Side chains at the interface of a minibinder and coenzyme F420:L-glutamate ligase

The target, coenzyme F420:L-glutamate ligase from Bacillota: MNDILNNIIARRSIRSYSTKQIPDVSLADLINAGIYAPSGGNSQSRIFTVLQKTNLLEDLNEAVKEAFLNMNVDKMTYKSKISGKQASIDPRYSFYYYAPTLIIVSNDRKYSNAMADCSVALENIFLVAHSLDLGSCWINQLAWFCDEPKVRMILTELGIPKNYIVCGSASIGYSSGNIPHARSKKEGTVDIIK

The starting design, a 90-residue minibinder: GREVPLPDDLSGLAEAVQRDIDEEIRLARDPAEAAERLKVARQEWLDAVRRSDFPDKRRALGIVEILFGLAIRRARIEAEKARRASGASS

Co-folded model of the target and the binder:
Amino acid sequence: MNDILNNIIARRSIRSYSTKQIPDVSLADLINAGIYAPSGGNSQSRIFTVLQKTNLLEDLNEAVKEAFLNMNVDKMTYKSKISGKQASIDPRYSFYYYAPTLIIVSNDRKYSNAMADCSVALENIFLVAHSLDLGSCWINQLAWFCDEPKVRMILTELGIPKNYIVCGSASIGYSSGNIPHARSKKEGTVDIIK
Amino acid sequence: GREVPLPDDLSGLAEAVQRDIDEEIRLARDPAEAAERLKVARQEWLDAVRRSDFPDKRRALGIVEILFGLAIRRARIEAEKARRASGASS
């Protein structure tokens, strides 16, 4: 049996979290997993920013809700952004699903591999989180809005450089809801050329 | 140097490291001093783990490096903010 493959198959995004904070040893393991992800030309230019303070997470959530309010919608707007704008109207909206930990991964906006380097780091984090019996979820809103005024103001206060963009983030915590259903596989996505 | 008591397991180590981080920050006059105190404490913890018979040394060293690294980065950010606030009044 391949334990890594089983972990990859079993991992699902978790969108409901208890308020219990993750242990410091788990946080250290997650960050180490992200750091050891490969990078283009061994650049190692990713910045990991960890938020575990409720008031900072709430301030960031309000900035994201304002960014959605000000977002223009047209026929070219990505469907998930439209859905997010609609959801953000609810007073209970949380872009991070009320997770007690948010890990923001950023990189230089001019670096051509910035998104890819951050994405492989986030995947390592998700797999290690699952192996530690922690839930996790990819969070896109900060990547969408990292240059919106109030979002950028908070990111700057958190120490993310002006020339950096958020490439993605991870909600992390203990699951508090039902286990998601098994993912169905799409047919016709593999072609083998021999 | 500083003698660092080593707990029995990795979770205890992480808790003790975090307590020491919090104390070094509390003792500092300002964030710039906190960063320097934290660098010294990190090295003392690394040396203590290396001298010990801790069961999983590689993970123990990793925990020390990560937790202190996050704290040192935070202290440097706060020091820069304080410096900018000073300069903004001129």

The site took in a helical stretch of the target from D24 to I35, strand residues I47, F48 and V50, and a patch around E157, L158 and G159. From the binder's helix 1, A14 rested on target D24 and V25, and Q18 on D24. Helix 3 supplied the rest, running from a salt bridge between binder R59 and target D29, through hydrophobic I63, I66 and L67, to a salt bridge between binder K81 and target E157.

All structures and outcomes here were computed, and none was measured in a lab. Each mutant was made from and compared with the parent, the best design so far. Changed positions always belong to the binder.

The first mutant, Q to H at position 18 and I to H at position 66, ranked lower than the start. Q18 had leaned on target D24, and I66 on target A28, I31 and N32. The mutant could not be placed reliably, so its contacts were unknown. A polar ring may have suited the partly hydrophobic surface under position 66 poorly, but either change could have been responsible.

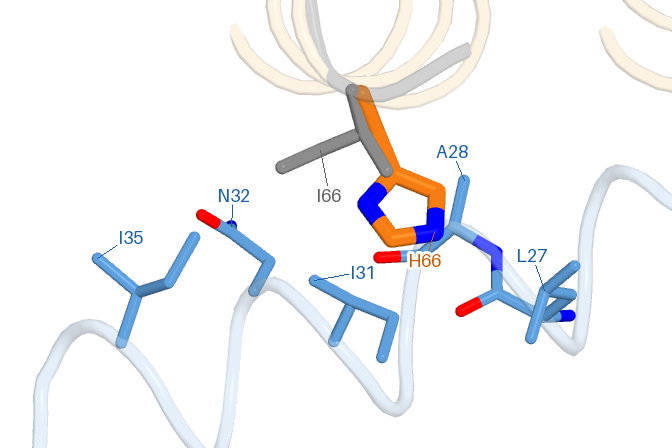
I to H at position 66, laid onto the parent's pose, with the old side chain gray, the new one orange, and target L27, A28, I31, N32 and I35 blue. Throughout, dashed lines are the polar contacts of just the one model drawn; a bond that most other predictions lack is treated as absent in the text.

With R to Y at position 59 and I to V at position 66, the binder was less likely to bind, by the model. No dependable pose emerged. Tyrosine lacks the charge behind the salt bridge to target D29, and valine offers one carbon fewer to target A28, I31 and N32, so both were candidate causes.

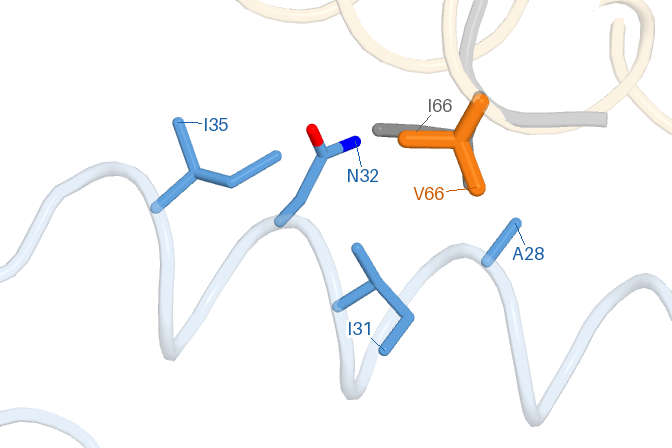
I to V at position 66, beside target A28, I31, N32 and I35.

A to K at position 14, together with K to R at position 81, ranked lower, and its placement was uncertain. Arginine kept the charge that K81 had offered target E157. Suspicion therefore fell more on position 14, where a long lysine may not have fitted the space alanine occupied against target D24 and V25.

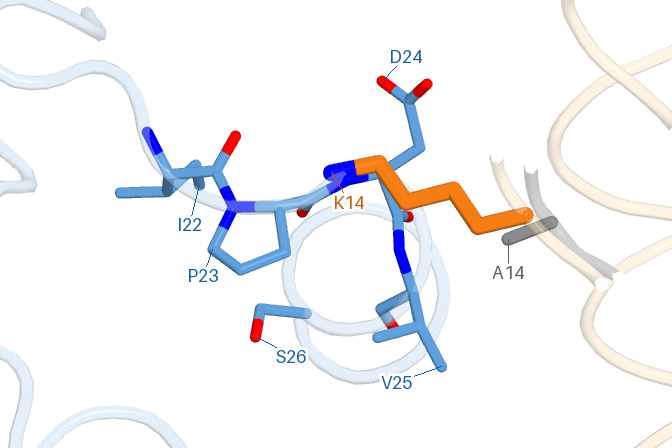
A to K at position 14, laid onto the parent's pose near target I22, P23, D24, V25 and S26.

Changing R to K at position 59 and I to T at position 77 left the ranking about level, and the parent stayed. K59 did not hold the salt bridge to target D29, while T77 sat on target G159 as isoleucine had. Elsewhere, binder L70 gained contact with target V50, and binder R73 lost its hydrogen bond to the G159 backbone. The gain and losses may have offset each other.

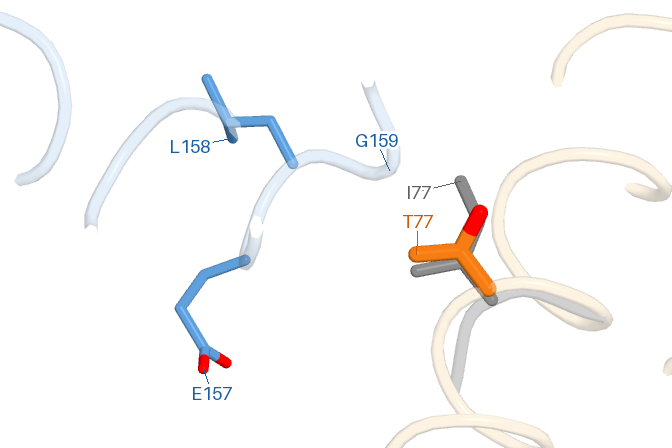
I to T at position 77, with target E157, L158 and G159.

The mutant with R to N at position 59 and I to F at position 63 ranked below the parent. It gave no trustworthy pose to inspect. Neutral asparagine could not have kept the salt bridge to target D29, and phenylalanine may have been too bulky where I63 had met target V25 and A28.

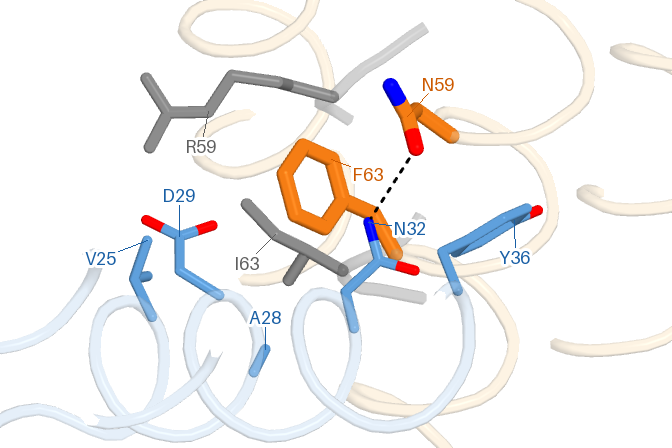
I to F at position 63 and R to N at position 59, with target V25, A28, D29, N32 and Y36.

I to V at position 66 and I to V at position 77 ranked higher, and this mutant became the parent. V66 still touched target A28, I31 and N32, V77 still touched target G159, and binder L70 now reached target V50. Shorter side chains may have let helix 3 settle more snugly, although the L70 contact had appeared before without a net benefit. Since V66 was acceptable here, its earlier pairing with Y59 probably suffered from the tyrosine.

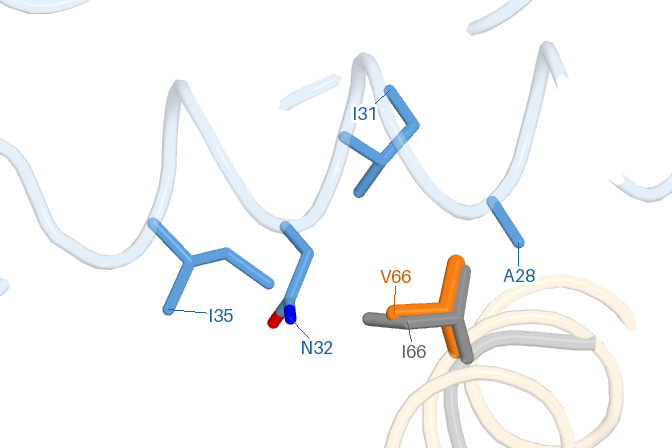
I to V at position 66, facing target A28, I31, N32 and I35.

Next, Q to I at position 18 and L to K at position 70 made binding far less likely, by the model. The binder's placement was unresolved. Lysine would have brought a charge to the hydrophobic contact with target V50, and isoleucine a nonpolar group to charged target D24. Either mismatch could have mattered.

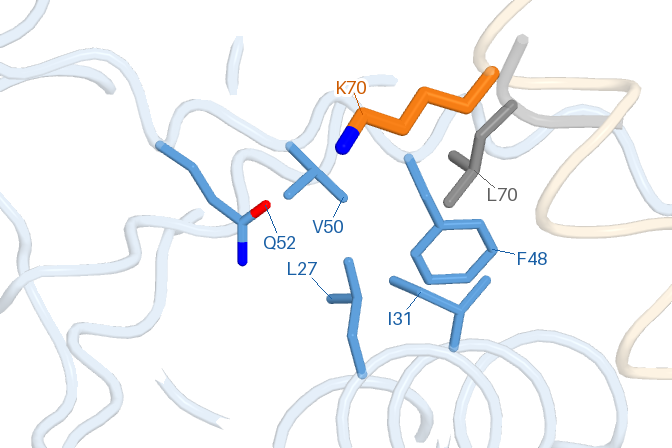
L to K at position 70, near target L27, I31, F48, V50 and Q52.

R to E at position 74 with V to H at position 77 ranked far lower and yielded no reliable complex. In the parent, R74 had only grazed target E157 and L158, and V77 had lain on target G159. Glutamate may have been repelled by E157, and histidine may have been too large to sit against the glycine.

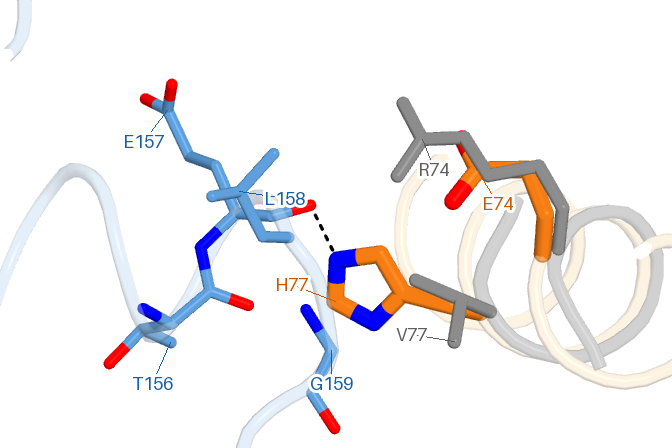
V to H at position 77 and R to E at position 74, with target T156, E157, L158 and G159.

L to A at position 10 and E to Q at position 24 ranked far higher, and both were carried forward. A10 just brushed target V25, as leucine had, and binder position 24 had no lasting contact before or after. The contacts did not explain the gain. Removing a negative charge might have helped against an acidic site, or helix 1 might have packed differently within the binder.

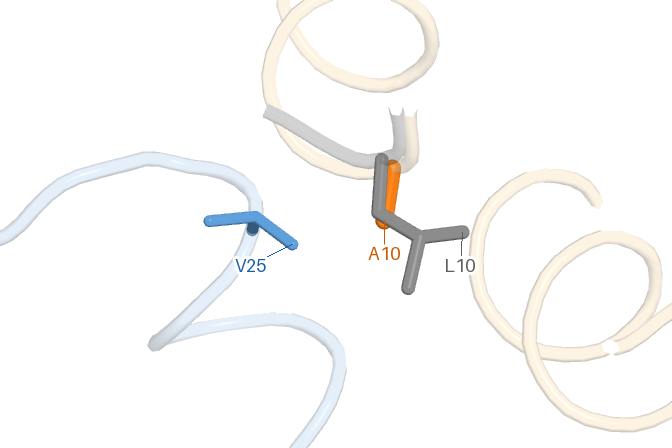
L to A at position 10, next to target V25.

After R to E at position 19 and I to V at position 63, the ranking was essentially unchanged, and neither was kept. Position 19 held no stable contact with either charge, and V63 rested on target A28 just as I63 did in this parent. A slightly smaller branched side chain seemed sufficient there.

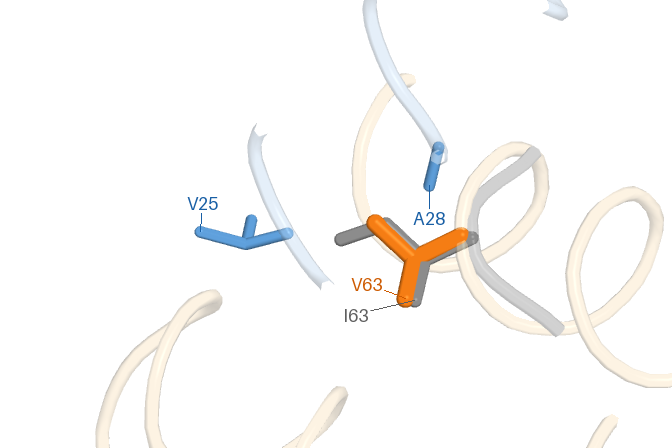
I to V at position 63, with target V25 and A28.

The model judged A to G at position 10 with A to S at position 14 far less likely to bind, and it found no convincing pose. A10 had scarcely reached target V25, whereas A14 had nestled against target D24 and V25. Glycine and serine both favor helices less than alanine does, so helix 1 may have been destabilized. Serine also added polarity at a contact with valine.

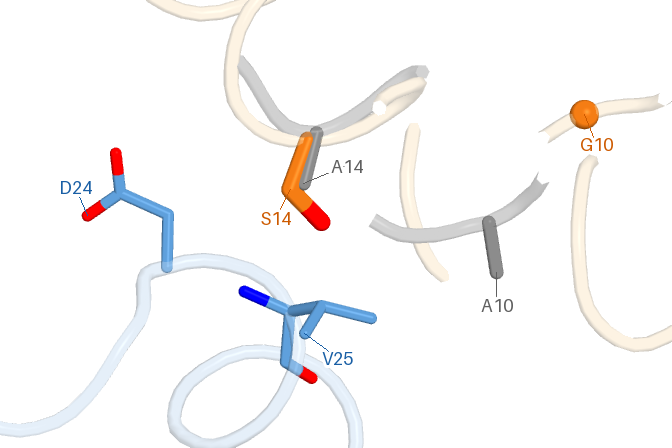
A to S at position 14 and A to G at position 10, laid onto the parent's pose beside target D24 and V25.

Q to R at position 18 and V to T at position 77 ranked higher, giving a new parent. Where glutamine had simply touched target D24, arginine formed a salt bridge with it. T77 kept the contact with target G159, and binder L67 recovered a contact with D24 seen in the starting design. The new charge pair was the likelier cause, though neither change was tested alone.

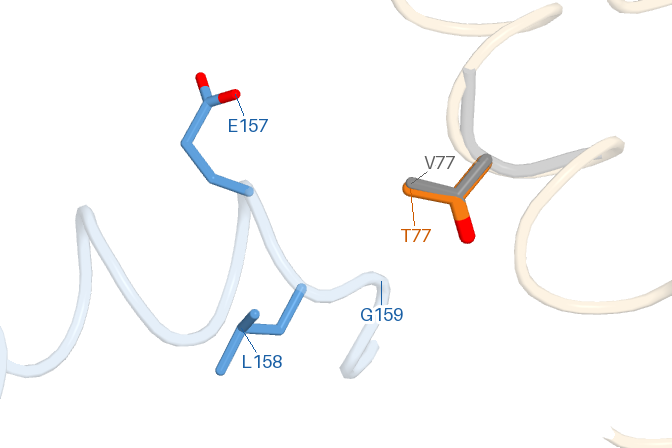
V to T at position 77, with target E157, L158 and G159.

Combining S to H at position 11 with I to W at position 63 sent the ranking far lower. H11 lost serine's faint touch on target V25. W63 kept target A28, added V25 and hydrogen-bonded to D29, but binder A14 came away from target D24 and V25, and binder L67 from A28. The large ring probably propped its neighbors off the surface, consistent with the earlier phenylalanine mutant. A residue can gain contacts while the interface around it suffers.

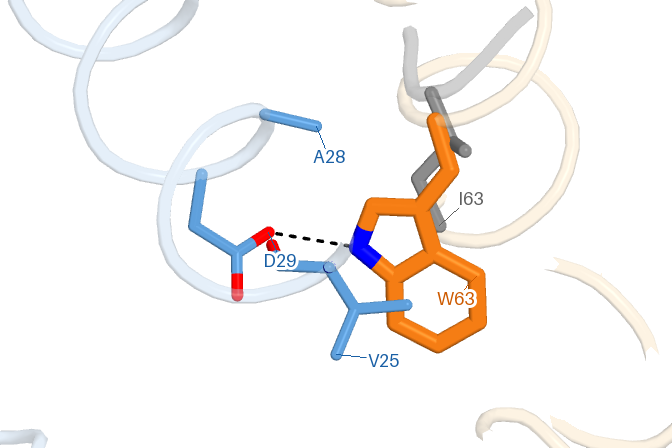
I to W at position 63, with target V25, A28 and D29.

R to K at position 59 plus K to G at position 81 was less likely to bind, by the model. This time K59 kept the salt bridge to target D29, whereas G81 gave up both the packing and the salt bridge with target E157. Since K59 had also appeared in a mutant that ranked level, the loss at position 81 was the more plausible cause.

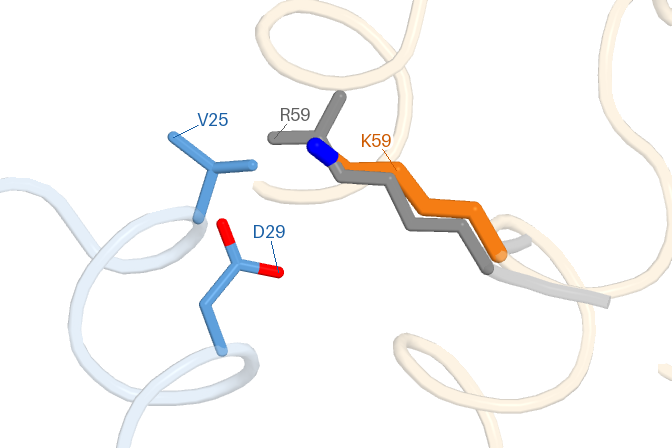
R to K at position 59, near target V25 and D29.

S to F at position 11 and R to Y at position 18 ranked far below the parent. F11 only skimmed target P23 and V25, little more than serine had done. Y18 lay against target D24 without the salt bridge, and binder L67 lost its contact with D24. This fitted a preference for positive charge at position 18, although both mutants with a ring at position 11 fared very poorly, so that change may have contributed.

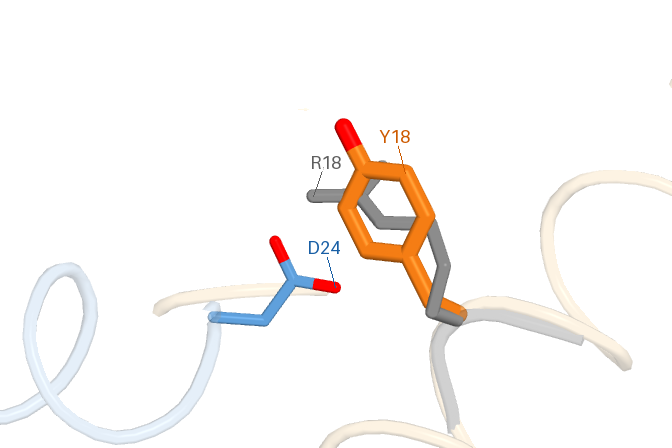
R to Y at position 18, beside target D24.

The best design overall ranked far higher than the start. It carried L to A at position 10, Q to R at position 18, E to Q at position 24, I to V at position 66 and I to T at position 77.

Its sequence: GREVPLPDDASGLAEAVRRDIDEQIRLARDPAEAAERLKVARQEWLDAVRRSDFPDKRRALGIVEVLFGLAIRRARTEAEKARRASGASS

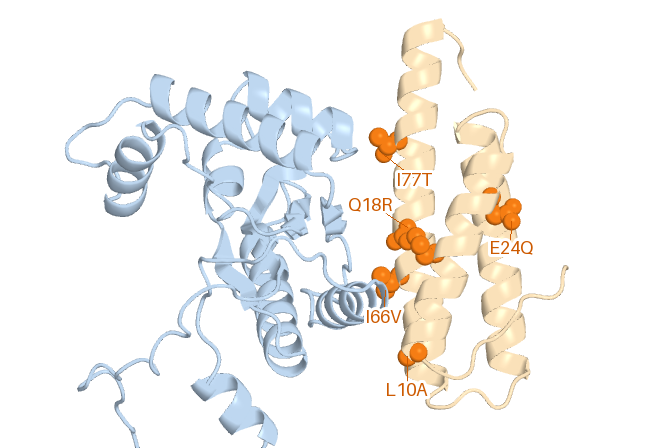
The whole final complex, with the target pale blue, the binder pale orange and the side chains that differ from the start as orange spheres.

Against this target, the predictions favored a center of modestly sized aliphatic side chains: A14 on target D24 and V25, isoleucine or valine at position 63 on A28, V66 on A28, I31 and N32, L67 on D24 and A28, and L70 on V50. Around it they favored positive charges, with binder R18, R59 and K81 paired to target D24, D29 and E157, respectively. Valine or threonine at position 77 suited target G159. In the confidently modelled final complex, binder R73 also lay on target I47 and hydrogen-bonded to the G159 backbone, while binder R74 bonded to the backbone of E157 and L158. Binder A10 and Q24 were favored as a pair, despite hardly meeting the target.

Because the changes came in pairs, what to avoid remained an inference. The predictions disfavored mutants with bulky side chains at positions 11, 14, 63 or 77, histidine at 66, lysine at 70, or glutamate at 74. They also disfavored those that replaced the alanines at 10 and 14 with poorer helix formers, or removed the positive charge at 18, 59 or 81.